The target is an XRE-family helix-turn-helix DNA-binding transcriptional regulator from Pilibacter termitis.

Target sequence: MDEQLVRKLRVESGISQRKMAEKVFVSRTTYQKFERGEYDPPISFIKRVAEVLQVDYNLLVSSSVRKNDIEKVLTTPLSYHGEELNANEKLKISIFIRLLKGQVSEKDYFLNLLQEA

Starting nanobody, numbered sequentially along the chain: QVQLQESGGGLVQAGESLRLSCAASGGTISDYTMGWFRQAPGKEREFVASISSSDGSTYAMDFVKGRFTISRDNSKNTLYLQMNSLKPEDTAVYYCAARDDSSDSDGPDDPAYWGQGTQVTVSS

Predicted structure:
């Protein structure tokens, strides 16, 4: 949750933390913990807050965690315990990610690994 | 420890109205933020509306706003949900719930006290 945006919009709407907590049906303490970023709230909480603030909940779900595209990261110099990954190691990582995403079958994944022998 | 009992559910036609009641015992409803939840078959329980313990102000989710009204009668220690313009998608078991400020109870869908639920069925 974008806690800074939630706080800004709540204050601009003239709604106290206590009043917001009552509207979204949580304790004041639980609301304060969510607004401070101490816990990740469930989507149901974010949707309730968004409705009270009259915004699209996707605006509040905006990632405070910036997602790096792993395929772009693999084109940069990378190390593991002080040793630089070579092109073959980066390729294996990319294929394994495709396996996890269901883009490569287990059979094709293992056949790809065997081609190096 | 407050105990909650819902009543007033039933079978109705689309466009009709129902009023649900939630009688409280073992506690005073004005000491709690009171709320209504509902659960349709195969779905997660969802929040519907709340009424403040402090000033009696209310909030209702947009999917029922303008159709459902939460209220309370402190002299009868009873919470109400007036449901107007009912739709088939309002078919669910309706639960009343209570939460106080001292509770560090679980997430926003896990209040400290629940009723047993009352079935509302809206036919098209």
């Amino acid at each position: 949750m974008d806690e800074q945006l939630v706080r800004k919009l709540r204050v601009e709407s003239g709604i106290s933390q206590r009043k917001m907590a009552e509207k979204v049906f949580v304790s004041r303490t639980t609301y304060q913990k969510f607004e401070r970023g101490e816990y990740d709230p469930p989507i149901s909480f974010i949707k309730r807050v968004a409705e009270v603030l009259q915004v699209d909940y996707n605006l509040l779900v905006s990632s405070s965690v910036r997602k790096n595209d792993i395929e772009k990261v693999l084109t940069t110099p990378l190390s593991y315990h002080g040793e630089e990954l070579n092109a073959n190691e980066k390729l294996k990582i990319s294929i394994f990610i495709r396996l996890l995403k269901g883009q490569v079958s287990e059979k094709d994944y293992f056949l790809n690994l065997l081609q190096e022998a | 420890q407050v105990q909650l009992q819902e009543s007033g559910g039933g079978l109705v036609q689309a466009g009709e109205s129902l009023r649900l009641s939630c009688a409280a015992s073992g506690g005073t409803i004005s000491d709690y933020t009171m709320g209504w939840f509902r659960q349709a078959p195969g779905k997660e329980r969802e929040f519907v509306a709340s009424i403040s313990s402090s000033d009696g102000s209310t909030y209702a989710m947009d999917f029922v706003k303008g159709r459902f009204t939460i209220s309370r009668d402190n002299s009868k220690n009873t919470l109400y949900l007036q449901m107007n313009s009912l739709k088939p998608e309002d078919t669910a078991v309706y639960y009343c719930a209570a939460r106080d400020d001292s509770s560090d109870s679980d997430g926003p869908d896990d209040p400290a006290y629940w009723g047993q639920g009352t079935q509302v069925t809206v036919s098209s």

All structures and effects on binding described here are computed, not measured.

## Round 1

The S57->A and P111->N changes are predicted to hurt binding badly, and the starting design remains the reference, or best design so far. S57 in CDR2 hydrogen-bonds to target K19, and P111 in CDR3 rests against target F25. Alanine lacks the hydroxyl and asparagine is polar, so either could be responsible, but the variant has no reliable pose to inspect.

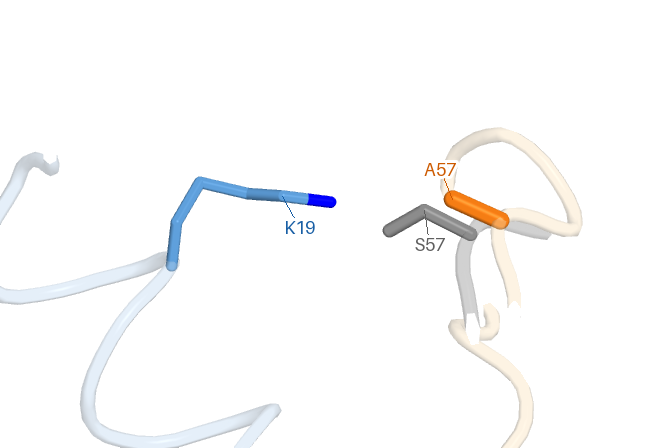
S57->A beside target K19, with the old side chain gray, the new one orange and target residues blue. Only one of the repeated predictions is pictured each time, with dashes for its possible hydrogen bonds; the description keeps to bonds found in a majority of the models.

## Round 2

If G35->W and R99->Y go ahead, the reference is expected to be much the better binder. G35 in CDR1 grazes target F25, while R99 in CDR3 lies against target F25 and V26 and hydrogen-bonds to the F25 backbone. The variant cannot be placed with confidence; tryptophan may not fit, and tyrosine may miss arginine's bond.

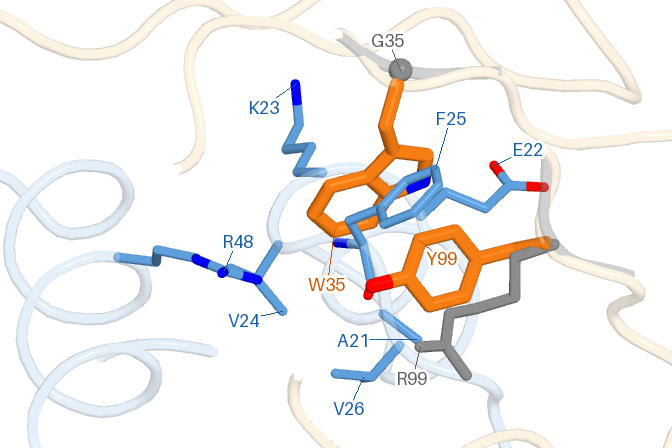
G35->W and R99->Y near target E22, F25 and V26, with the variant laid onto the earlier pose.

## Round 3

A98->L and S103->E, both in CDR3, probably leave the binder far weaker, by prediction. Position 98 brushes target F25 before and after, and position 103 shifts its faint contact from target S27 to T29. Such small differences do not explain the loss.

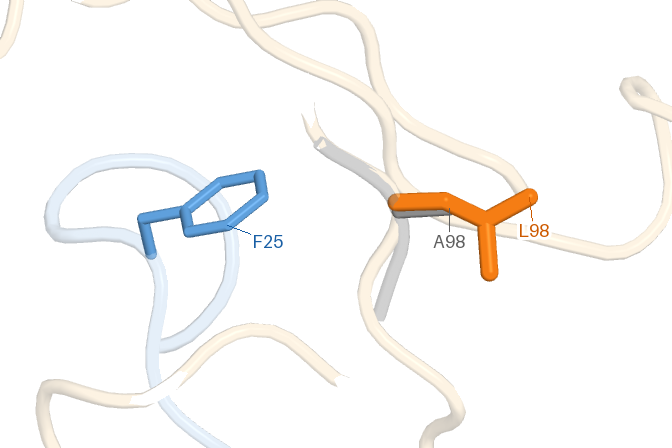
A98->L beside target F25.

## Round 4

Following G35->K and D104->L, predicted binding falls sharply. The original residues only skim the target, G35 at F25 and D104 in CDR3 at T29. The variant's pose is uncertain, but a long, charged lysine may be unwelcome beside an aromatic ring.

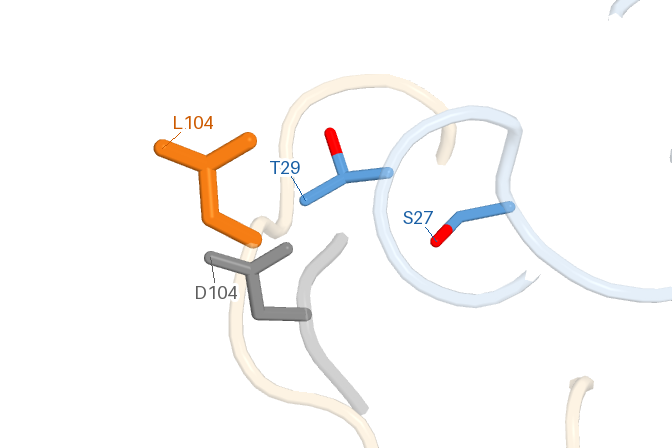
D104->L near target S27 and T29, with the variant laid onto the earlier pose.

## Round 5

The S103->T and D104->Q changes hurt predicted binding. Threonine keeps serine's light touch on target S27, while glutamine loses aspartate's on target T29. These marginal contacts offer no clear cause.

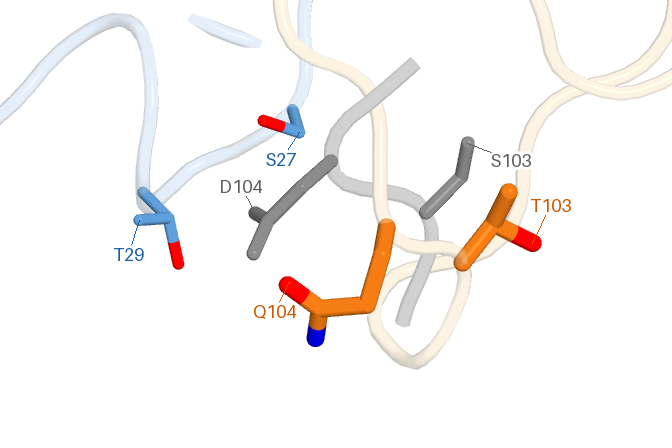
S103->T and D104->Q near target S27 and T29.

## Round 6

With S52->D and D104->G, the reference is expected to stay far ahead. S52 in CDR2 hydrogen-bonds to target E22, and D104 grazes target T29. No dependable pose emerges, though aspartate plausibly replaces a hydrogen-bond donor with a charge that repels the glutamate.

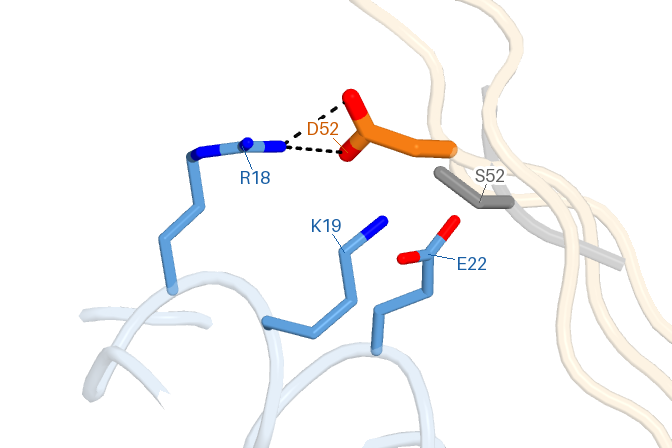
S52->D near target R18, K19 and E22.

## Round 7

S50->K and S52->N are predicted to leave the binder holding much less tightly. In CDR2, S50 hydrogen-bonds to the backbone of target E22 and K23, and S52 to E22. Larger residues may crowd this close approach to the helix, although the variant's placement is too uncertain to tell.

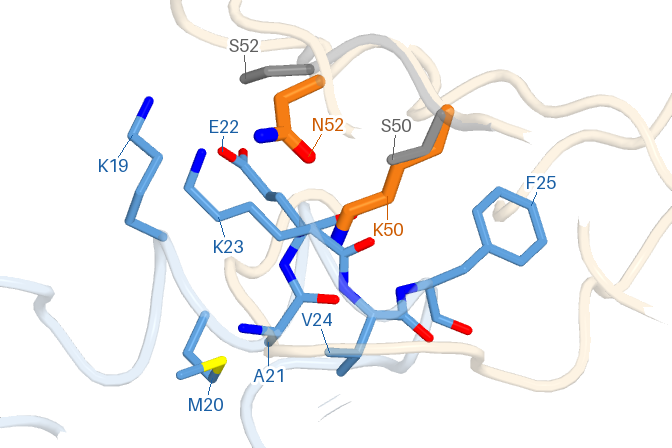
S50->K and S52->N near target K19, E22, K23 and F25, with the variant laid onto the earlier pose.

## Round 8

After S52->L and S53->H, modelled binding is reduced. Leucine gives up the hydrogen bond to target E22 and lies against target K19, E22 and K23; histidine turns a faint contact with E22 into a backbone-mediated hydrogen bond. Meanwhile, binder S50 loses its bond to E22, binder S57 loses its bond to K19, and binder D101 approaches the like-charged E22. The added packing apparently fails to repay the disturbed polar network.

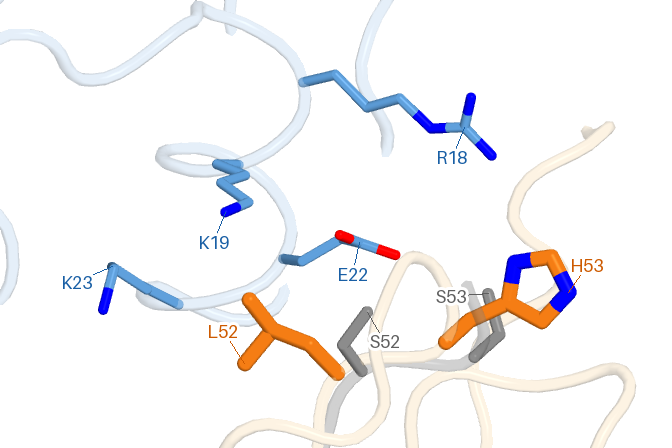
S52->L and S53->H near target R18, K19, E22 and K23.

## Round 9

The G35->Y and A98->L changes are predicted to hurt binding severely. Both original residues sit at the edge of target F25, and the variant finds no convincing pose. Every enlargement tried at 35 or 98 accompanies a large loss, suggesting limited room, though none is tested alone.

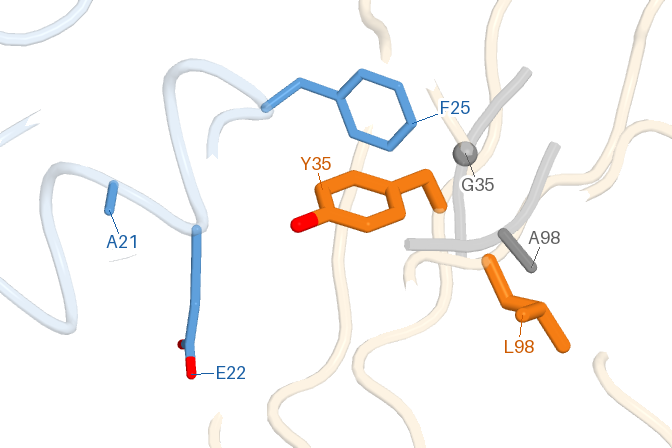
G35->Y and A98->L near target A21, E22 and F25.

## Round 10

If D55->S and D104->N are made, the reference is expected to win by a wide margin. D55 in CDR2 forms a salt bridge with target K19, whereas D104 merely brushes target T29. The new pose is unreliable, but losing the charge pair seems the likelier cause.

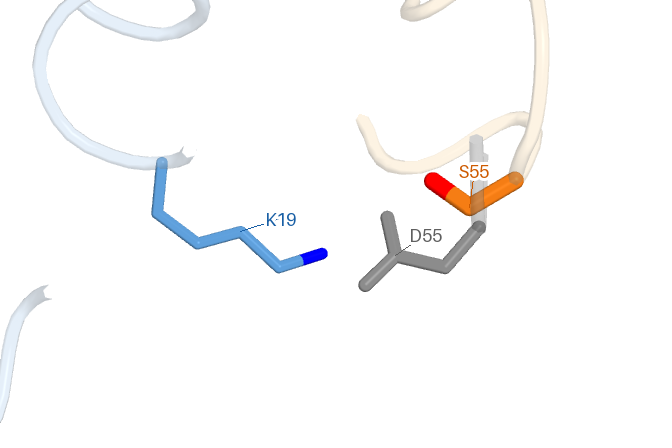
D55->S beside target K19.

## Round 11

Y59->W and D110->T probably leave the binder holding more tightly, according to the prediction, and both enter the reference. In CDR2, tryptophan keeps tyrosine's packing against target K23, E51 and V52 but drops its hydrogen bond to E51. The broader ring may cover that surface better. Position 110 in CDR3 has no lasting target contact either way, yet an indirect contribution cannot be excluded.

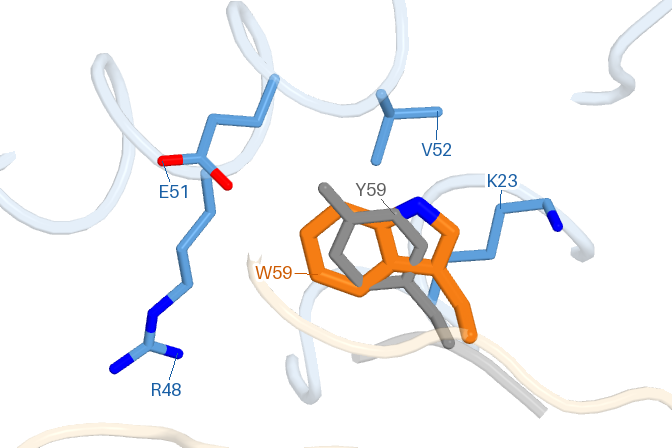
Y59->W near target K23, R48, E51 and V52.

## Round 12

Following T33->G and D104->N, predicted binding is enhanced, and both are carried forward. T33 in CDR1 lies against target E22 and F25, whereas glycine only grazes F25; asparagine loses the faint contact with target T29. Reduced contact does not explain the gain. D104->N is evidently tolerable here, which strengthens the suspicion against D55->S in round 10.

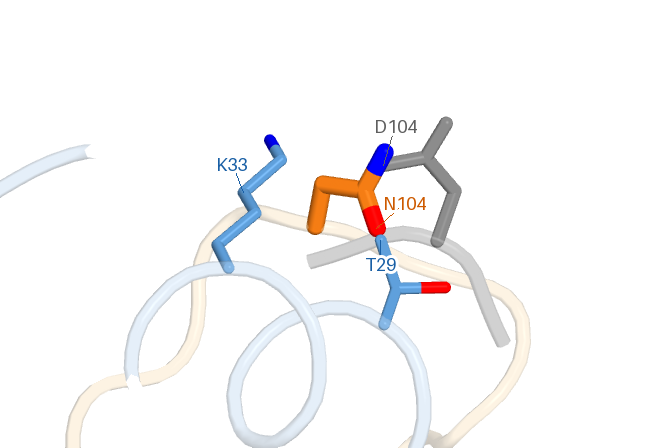
D104->N near target T29 and K33.

## Round 13

The S52->T and P108->F changes greatly hurt predicted binding. Threonine touches target E22 without serine's hydrogen bond, although binder S53 gains one. P108 in CDR3 nestles against target V26, F34, P42 and F45, and its backbone hydrogen-bonds to target R48. Phenylalanine keeps P42 and F45 and reaches target T30, Y39 and P41, but loses V26, F34 and the R48 bond. The larger ring may unseat the loop, though either change could be costly.

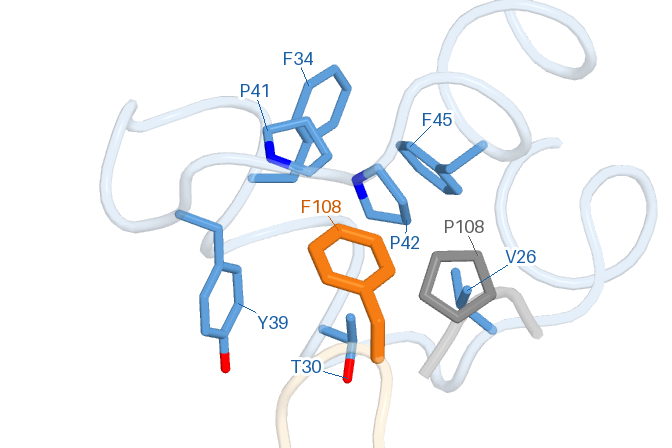
P108->F near target V26, Y39, P42 and F45, with the old binder laid onto the new pose.

## Round 14

If S50->T and S53->E go ahead, the reference is predicted to be outperformed, so this variant replaces it. Threonine exchanges hydrogen bonds to the backbone of target E22 and K23 for packing on target F25, where its methyl group may help. Position 53, previously without steady contact, now lies against E22 despite their like charges. Binder S52 also gains a hydrogen bond to target K19, and binder D55 is no longer close to E22, while P108 loses target F34. The gain may come from this rearrangement as a whole.

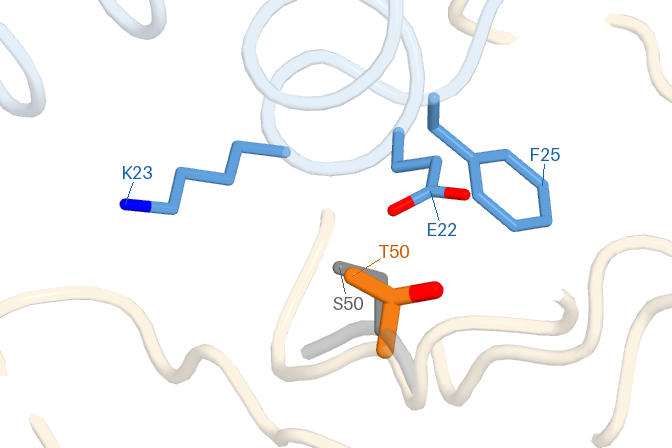
S50->T near target E22, K23 and F25.

## Round 15

E53->G and W59->Y are predicted to leave the binder holding less tightly, and neither is kept. Glycine loses contact with target E22, and tyrosine retains target K23 and V52 but not E51. The bond from binder S52 to target K19 disappears, and binder D55 again nears E22. In CDR3, D101 leaves target S27 while D106 gains a backbone hydrogen bond with target T30. Partly undoing the previous CDR2 arrangement may account for the decline.

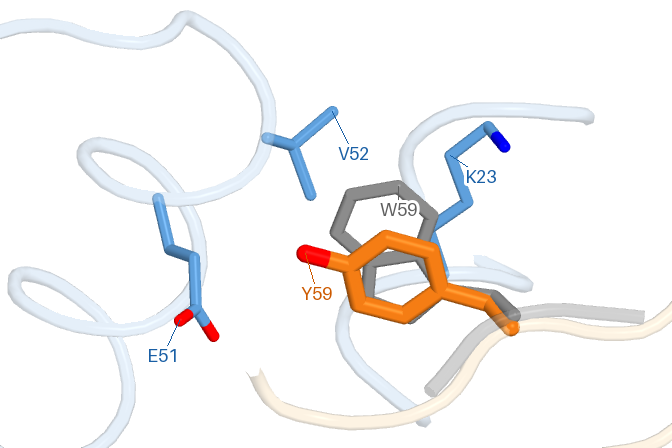
W59->Y near target K23, E51 and V52.

## Round 16

Following S54->D and W59->Y, predicted binding is essentially unaltered, and the reference stands. In CDR2, aspartate trades serine's hydrogen bond to target E22 for a salt bridge with target R18, at the price of a like charge near E22. Tyrosine again lacks the contact with target E51, and binder E53 stops packing on E22. Gains and losses may cancel, or tryptophan's advantage may be small.

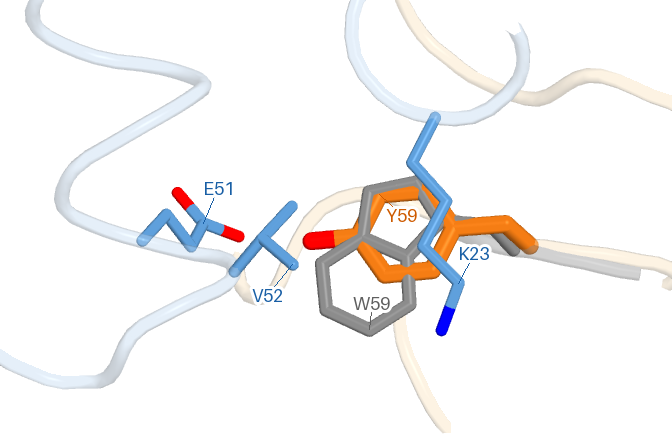
W59->Y near target K23, E51 and V52.

## What the target asks of a binder

The best design is the round 14 variant, carrying T33->G, S50->T, S53->E, Y59->W, D104->N and D110->T. It has a confidently modelled interface and is predicted to bind far better than the start.

Final sequence: QVQLQESGGGLVQAGESLRLSCAASGGTISDYGMGWFRQAPGKEREFVATISESDGSTWAMDFVKGRFTISRDNSKNTLYLQMNSLKPEDTAVYYCAARDDSSNSDGPDTPAYWGQGTQVTVSS

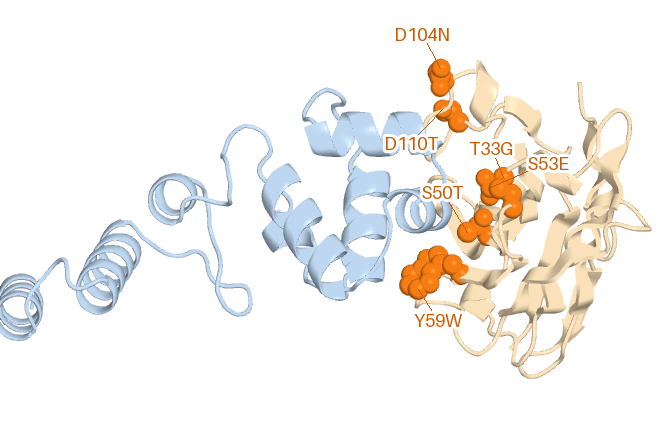
The final complex, with the target pale blue, the binder pale orange and side chains that differ from the start as orange spheres.

The predictions favor a close, largely nonpolar seat for target F25, supplied by binder F37, F47, T50, A97, R99 and P111. Nearby, they favor glycine at binder positions 33 and 35 and alanine at 98.

Along the target helix bearing K19 and E22, they favor small hydrogen-bonding serines at binder 52 and 57, a carboxylate at 55 for K19, and serine or possibly aspartate at 54. Glutamate at 53 is accommodated despite its neighbor's charge. An aromatic ring at binder 59 covers target K23 and V52, with tryptophan also reaching E51, alongside binder M61 and D62. In CDR3, compact P108 fits against target V26, P42 and F45, while acidic D109 engages target S44 and R48.

The designs predicted to fare poorly suggest avoiding bulk at binder 35, 98 and 108, lysine at 50, replacement of S52 or R99, and loss of the partners of target K19. Because every change is tested in a pair, these preferences remain inferences.